Substitutions in a nanobody against ethylmalonyl-CoA decarboxylase

The starting design is a 117-residue nanobody that sits across several loops and the C-terminal helix of ethylmalonyl-CoA decarboxylase from Bacillales. All structures and binding effects here are computed, not measured.

Target: MSSVLLERDYDGIVWFTINRPEKRNAINDEVMDALQDTIRLVEENDKVKVLVITGAGDQAFCSGGDLSEFHHLHTKEEAYRMLSKMGTILYSLLTLSKPTVALLNGMAVGGGCELATACDFRYAKQGIKAGFIQGTLGITTGWGGASMLFEKLPYAYALDLLLRAERVPIEKMVEYGWVHALLTEENRKEQCRKLLSPYLAQSVPVLRSYKQYAVKKWKTDEFRTKFFAEIEQCAVLWESEEHEEAVRTFLNRK

Starting design: QLQLVESGGGLVQAGGSLRLSCTASGSTYIVGWFRQGPGKEREFVAVINGNTGSLYYVDSVKGRFTISRDNAKNTLYLQMNSLKSEDTAVYYCAAVITLNPEGWDYWGKGTRVTVSS

A model of the two together, with the target as the first chain:
Amino acid sequence: MSSVLLERDYDGIVWFTINRPEKRNAINDEVMDALQDTIRLVEENDKVKVLVITGAGDQAFCSGGDLSEFHHLHTKEEAYRMLSKMGTILYSLLTLSKPTVALLNGMAVGGGCELATACDFRYAKQGIKAGFIQGTLGITTGWGGASMLFEKLPYAYALDLLLRAERVPIEKMVEYGWVHALLTEENRKEQCRKLLSPYLAQSVPVLRSYKQYAVKKWKTDEFRTKFFAEIEQCAVLWESEEHEEAVRTFLNRK
Amino acid sequence: QLQLVESGGGLVQAGGSLRLSCTASGSTYIVGWFRQGPGKEREFVAVINGNTGSLYYVDSVKGRFTISRDNAKNTLYLQMNSLKSEDTAVYYCAAVITLNPEGWDYWGKGTRVTVSS
Repeated sequence: MSSVLLERDYDGIVWFTINRPEKRNAINDEVMDALQDTIRLVEENDKVKVLVITGAGDQAFCSGGDLSEFHHLHTKEEAYRMLSKMGTILYSLLTLSKPTVALLNGMAVGGGCELATACDFRYAKQGIKAGFIQGTLGITTGWGGASMLFEKLPYAYALDLLLRAERVPIEKMVEYGWVHALLTEENRKEQCRKLLSPYLAQSVPVLRSYKQYAVKKWKTDEFRTKFFAEIEQCAVLWESEEHEEAVRTFLNRK
Repeated sequence: QLQLVESGGGLVQAGGSLRLSCTASGSTYIVGWFRQGPGKEREFVAVINGNTGSLYYVDSVKGRFTISRDNAKNTLYLQMNSLKSEDTAVYYCAAVITLNPEGWDYWGKGTRVTVSS
């Protein structure tokens, strides 16, 4: 089974599906490489109008990085290598010149929330939860999630989500402006298409022009430095005693 | 679905030794052993963090039990020495592949260890 399902619709949508439902759609190197390639395809193809990112199954959108594939991931340098790879990919997603959607088929936690935040819109299945839970593990957002979140939400809402470090009902994410639509169980792709139909009616040059106006402020050395400084700070915390204690406590709870 | 299969359980005399194995169907991030004695709740025994190499043991088994893994075989071991009657339990292998605060993602079906006096 491929870890990624890539589909191109006749109406200009590219569907990128993380296909690791047995692992709660955790992101490994194969998914990272496929996402990077897909972002490039979407940017370069004149017939593509929108990128939609979703997960397979009903349990999870994405649970963050698949750490089972990394050995010797302990030092700041080792952590930064992994974190900055995905951070670079999410920076490209954030600054992509065409609209992007995270279709939350299930729970999003940690790096899964950072991935979703890099998209322009989040459409979510009713009844799910989401959370920037990194703080419970003695670390911070490692893929640039806080830099992006502060750009997209009112300050107090963004800070609250980061500091509480817990899963919240998706209705709170709607209230805070993180989620832009709630979808029912059935035909979520079709519901997503209906929400996108006004955008799909526009030409690629129009979509590209408006998106480029929006992302211009993030294509600066100032923002890029802030974005990657956040990632480096997570790498610093990754080797910290606080992180080791948090992981040990987590492992001993049940 | 990631599958964990334990083996190596059995009947052993107090003071004896036993080695448990857990074979995973794929790579794991953190993997460890739990046990459930008669009429007791399941309890933590030992864990290895595959990323750091850090090992953690419950106090009652320190110095007697050794956890180790063979990454090439996706196999976790628990070497149990100086066994006591209170070590009698079903031993379970458990694993996670991400940092998931809700608990351990995958569990084996267990292998029974009985320590006779």

Numbering is sequential along each chain and follows no antibody scheme. Binder N51 and I97 form backbone hydrogen bonds with target L73 and L67, respectively, while binder I30, Y56, L99 and W104 lie against the helix. Binder D105 forms a salt bridge with target R24, and binder Y106 hydrogen-bonds to the backbone of target E22.

1. With N to I at position 49 and I to Y at position 97, the binder is predicted to bind less strongly than the starting design. Beforehand, N49 only grazes target V247, whereas I97 rests against target K23 and S68. The variant cannot be placed reliably, so its contacts are unknown and neither substitution can be singled out.

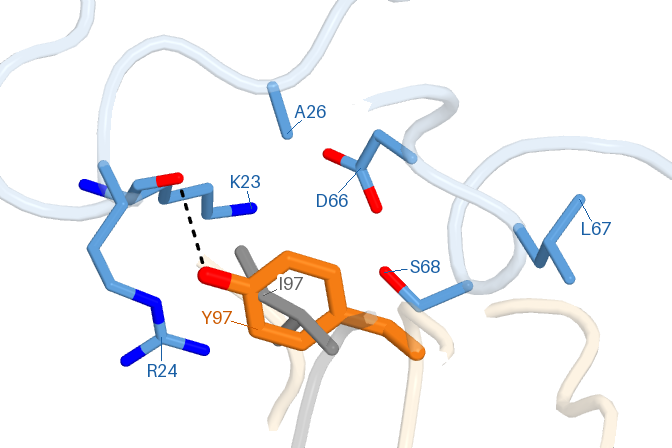
I to Y at position 97 near target K23, D66, L67 and S68, with the old side chain gray, the new one orange and target residues blue. Each close-up shows one of several predicted models, with close polar atoms joined by dashes; the discussion ignores those that don't recur across predictions.

2. For I to L at position 30, the computed outcome is strongly positive for binding, and this becomes the best design so far. The side chain moves from target L251 to V247 and F250. Binder F44 now meets target L251, and binder N51 gains hydrogen bonds to the target backbone at L67 and F70, although binder W104 loses its bond to target L251. Leucine branches farther from the backbone, which may let the whole interface settle better.

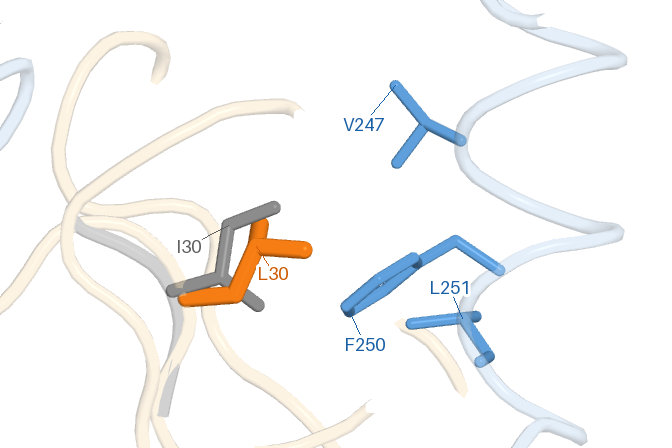
I to L at position 30, with target V247, F250 and L251.

3. The binder with V to I at position 96 should bind less tightly than the best design so far. Both residues contact target F250, so the contacts do not explain the difference.

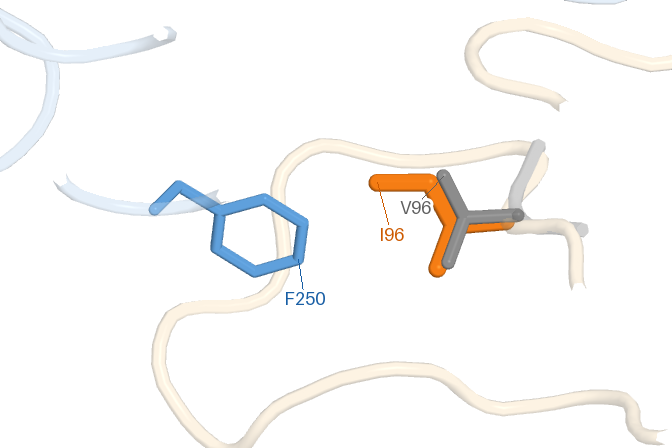
V to I at position 96, with target F250.

4. The variant with G to W at position 50 and D to E at position 105 is predicted to reduce affinity. E105 keeps the salt bridge to target R24. G50 brushes target F70 and H71, but W50 finds no lasting partner, and neighbouring binder N51 loses its hold on target L73. Bulk at position 50 may disturb that pairing, though the two substitutions are not separated.

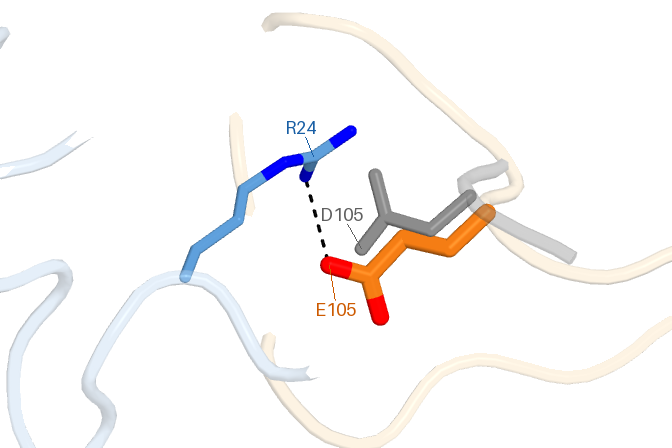
D to E at position 105, with target R24.

5. With P to G at position 101, the binder is expected to bind more strongly, and G101 is carried forward with L30. Position 101 keeps its backbone hydrogen bond to target R253. Binder N100 takes over its contact with target I133 and adds hydrogen bonds to target S63 and R167, while binder L30 leaves target F250. Removing the proline ring probably frees the loop to seat N100.

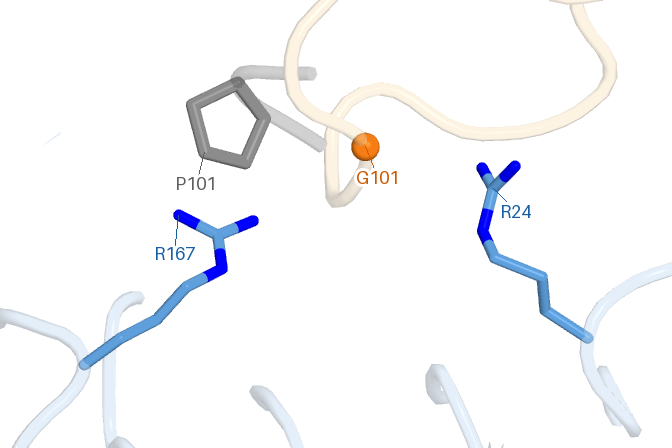
P to G at position 101, with target R24 and R167 and the old binder laid onto the new pose.

6. For N to L at position 100, the computed outcome is negative for binding. Leucine adds nonpolar contacts with target V109 and L137 but cannot hydrogen-bond to the backbone of target S63 as asparagine does. That bond appears to be worth more than the extra packing.

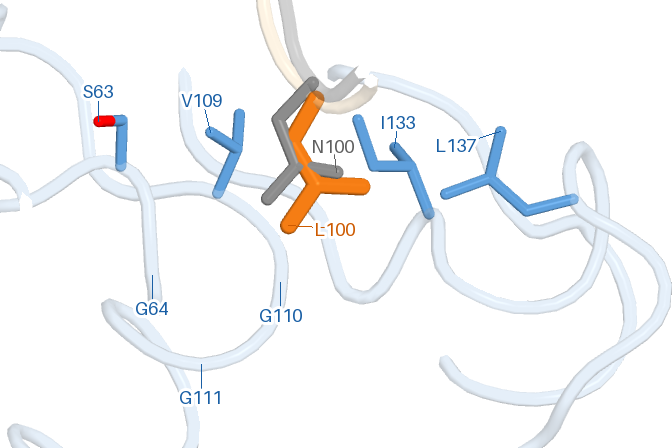
N to L at position 100, with target S63, V109, I133 and L137.

7. The binder with Y to N at position 106 should bind far less tightly than the best design so far. Tyrosine reaches the backbone of target E22, whereas the shorter asparagine makes no stable contact. Binder G101 and W104 also lose their hydrogen bonds to target R253, suggesting that Y106 helps position the whole loop.

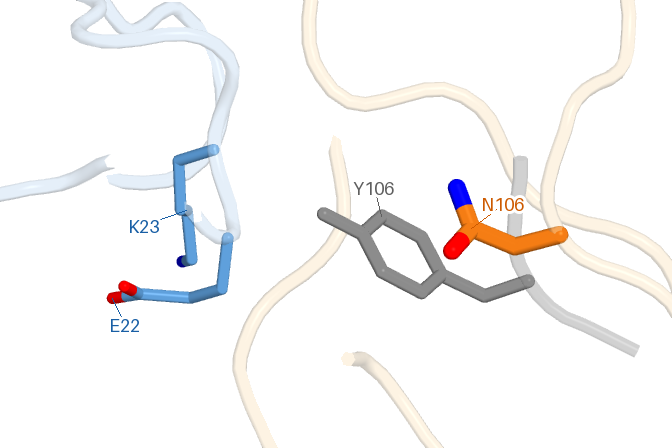
Y to N at position 106, with target E22 and K23.

8. The variant with I to W at position 97 and E to Q at position 102 is modelled as affinity-reducing. W97 keeps the backbone pairing with target L67 but trades target S68 for R24, and binder Y106 loses its bond to target E22. Position 102 makes only glancing contact either way. Crowding by tryptophan is plausible, but the lost charge could also contribute.

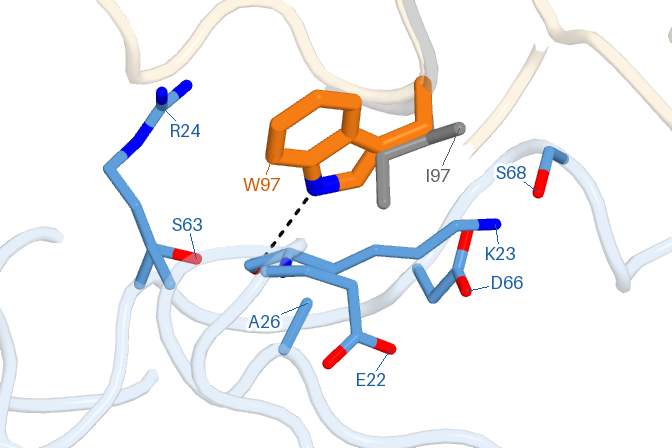
I to W at position 97, with target E22, K23, R24, D66 and S68.

9. With G to A at position 101, the binder is predicted to bind about as strongly, and G101 stays. Both residues hydrogen-bond through their backbone to target R253. The earlier gain therefore seems to come from removing proline, with no special need for glycine.

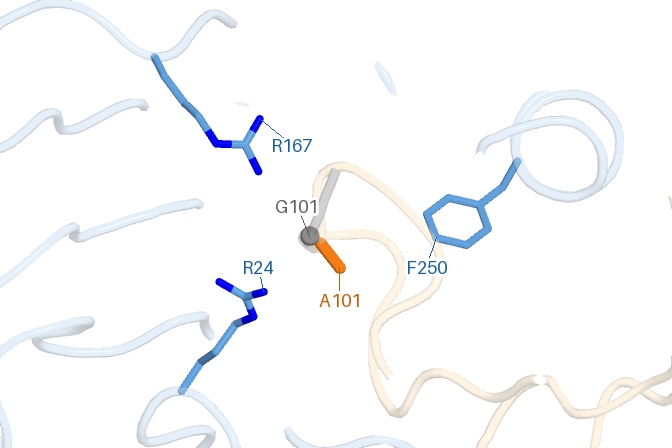
G to A at position 101, with target R24, R167 and F250.

10. For W to Y at position 104, the computed outcome is strongly negative for binding. Tryptophan covers target F250, L251 and R253 and hydrogen-bonds to the backbone of F250 and R253. Tyrosine retains only the L251 contact, and binder I97 loses target D66. The smaller ring apparently cannot reproduce the breadth of the indole or the placement of its NH.

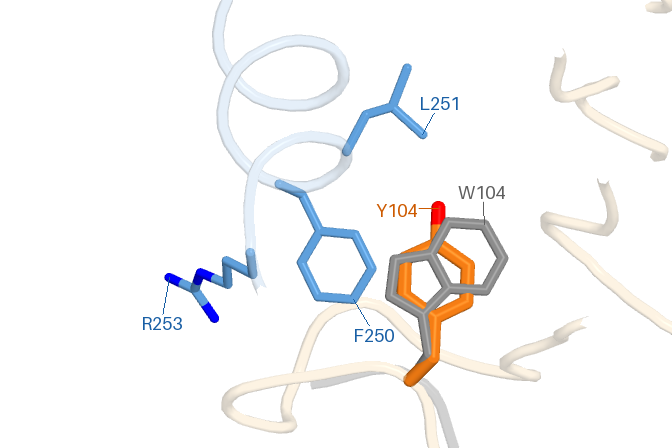
W to Y at position 104, with target F250, L251 and R253.

11. The binder with N to D at position 100 should bind less tightly than the best design so far. Aspartate gains a salt bridge to target R24 but loses the contact with target I133 and the hydrogen bond to target S63. Like leucine, it lacks a side-chain donor, which again points to the asparagine amide as the useful feature.

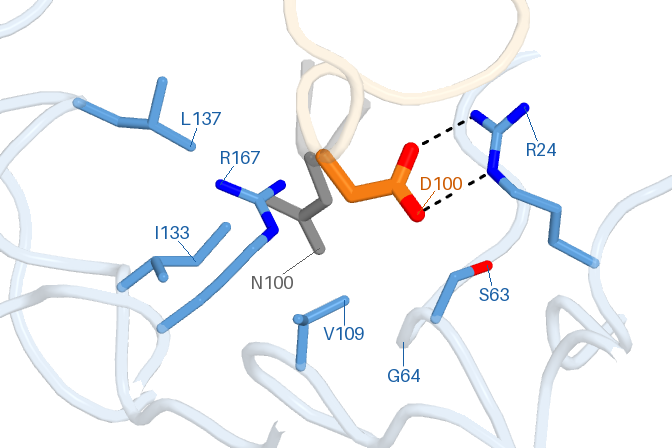
N to D at position 100, with target R24, S63, V109 and I133.

12. The variant with Y to R at position 56 is predicted to reduce affinity sharply. Y56 lies along target E244, V247, R248 and L251 and hydrogen-bonds to E244. With arginine, no dependable binding geometry emerges. Losing the flat ring and placing a positive charge near target R248 are possible causes.

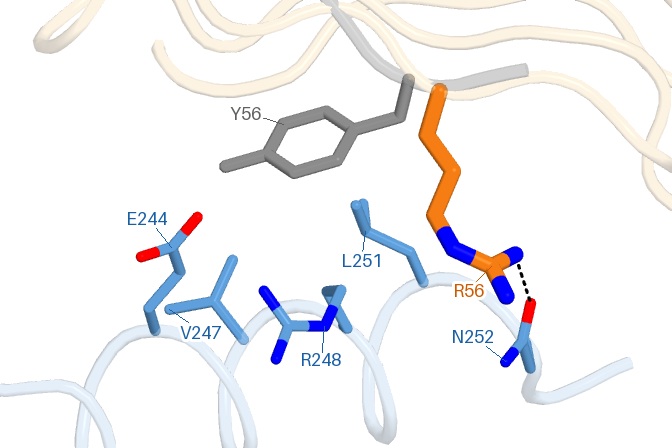
Y to R at position 56, with target E244, V247, R248 and L251.

13. With I to T at position 97 and N to D at position 100, the binder is expected to bind far less strongly. D100 makes the same contacts as in variant 11. T97 adds a backbone hydrogen bond to target S68 but no longer touches target D66. The drop exceeds that for D100 alone, suggesting that the smaller, polar threonine carries its own cost in this pairing.

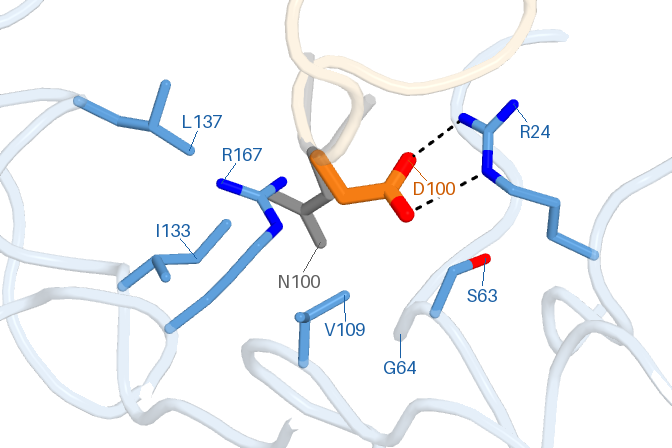
N to D at position 100, with target R24, S63, V109 and R167.

14. For V to F at position 47, the computed outcome is strongly negative for binding. Valine rests against target L251, whereas the phenylalanine variant has no reliable placement. The ring may be too large for the space beside the helix.

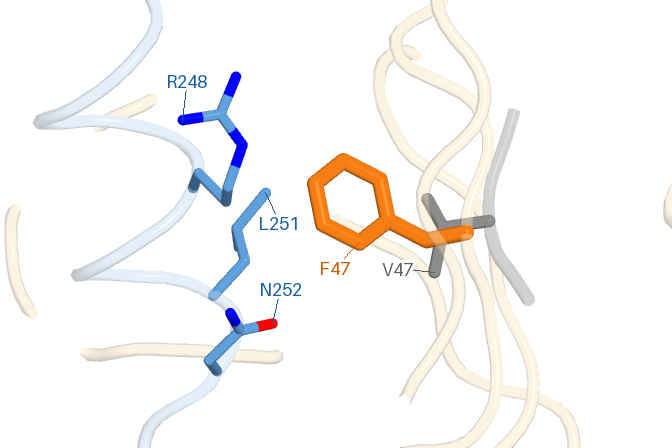
V to F at position 47, with target R248, L251 and N252.

15. The binder with G to T at position 50 should bind far less tightly than the best design so far. G50 has no persistent target contact there, and the variant's placement is uncertain, so contacts offer no explanation. Together with variant 4, the result suggests that this turn needs glycine's small size or backbone freedom.

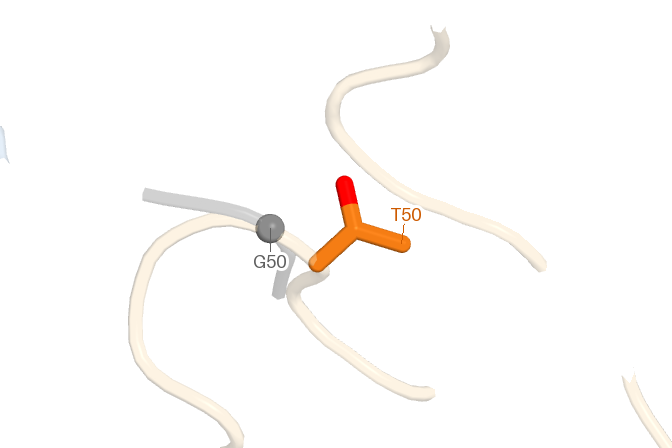
G to T at position 50, with no target residue close enough to be drawn.

16. The variant with T to N at position 52 and S to K at position 54 is modelled as affinity-enhancing, and both substitutions are kept. N52 retains the contact with target H74 and adds a backbone hydrogen bond to it, while binder N51 gains backbone pairing with target H72. Where S54 has no regular partner, K54 forms a salt bridge with target E244, despite the like charge of target R248 nearby. Either substitution, or both, could account for the gain.

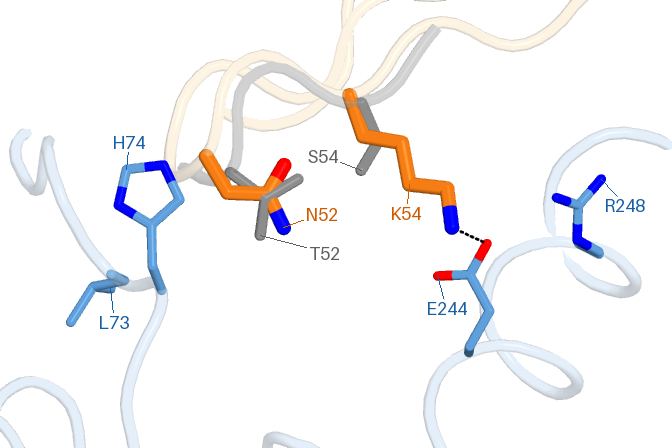
T to N at position 52 and S to K at position 54, with target L73, H74, E244 and R248.

Variant 16 is the best design overall, carrying L30, N52, K54 and G101. Its interface is modelled with confidence, and it is predicted to bind far more strongly than the starting design.

Final design: QLQLVESGGGLVQAGGSLRLSCTASGSTYLVGWFRQGPGKEREFVAVINGNNGKLYYVDSVKGRFTISRDNAKNTLYLQMNSLKSEDTAVYYCAAVITLNGEGWDYWGKGTRVTVSS

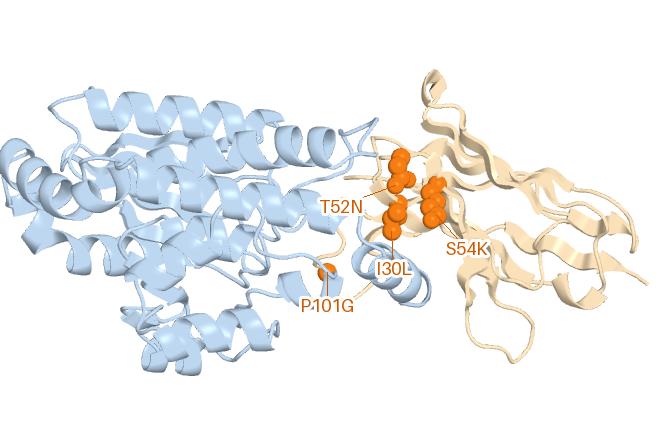
The whole final complex, with the target pale blue, the binder pale orange and the side chains that differ from the start as orange spheres.

Along the target's C-terminal helix, the predictions favor closely fitted nonpolar side chains on the binder: leucine at 30, valine at 47 and 96, and the hydrogen-bonding aromatics Y56 and W104. Along the target loop from L67 to H74, they favor backbone pairing through binder N51 and I97, with glycine at 50. Binder N52 and K54, facing target H74 and E244, are favored as a pair.

In the binder's long loop, the predictions favor an amide at 100 for the backbone of target S63, glycine or alanine at 101, and tyrosine at 106 to reach target E22. They disfavor added bulk at 47, 50 or 96, proline at 101, arginine at 56 and smaller residues at 104 or 106. Every variant that replaces binder I97 also fares worse, though none changes it alone. At position 100, neither extra packing nor a new salt bridge appears to make up for a well-placed hydrogen bond.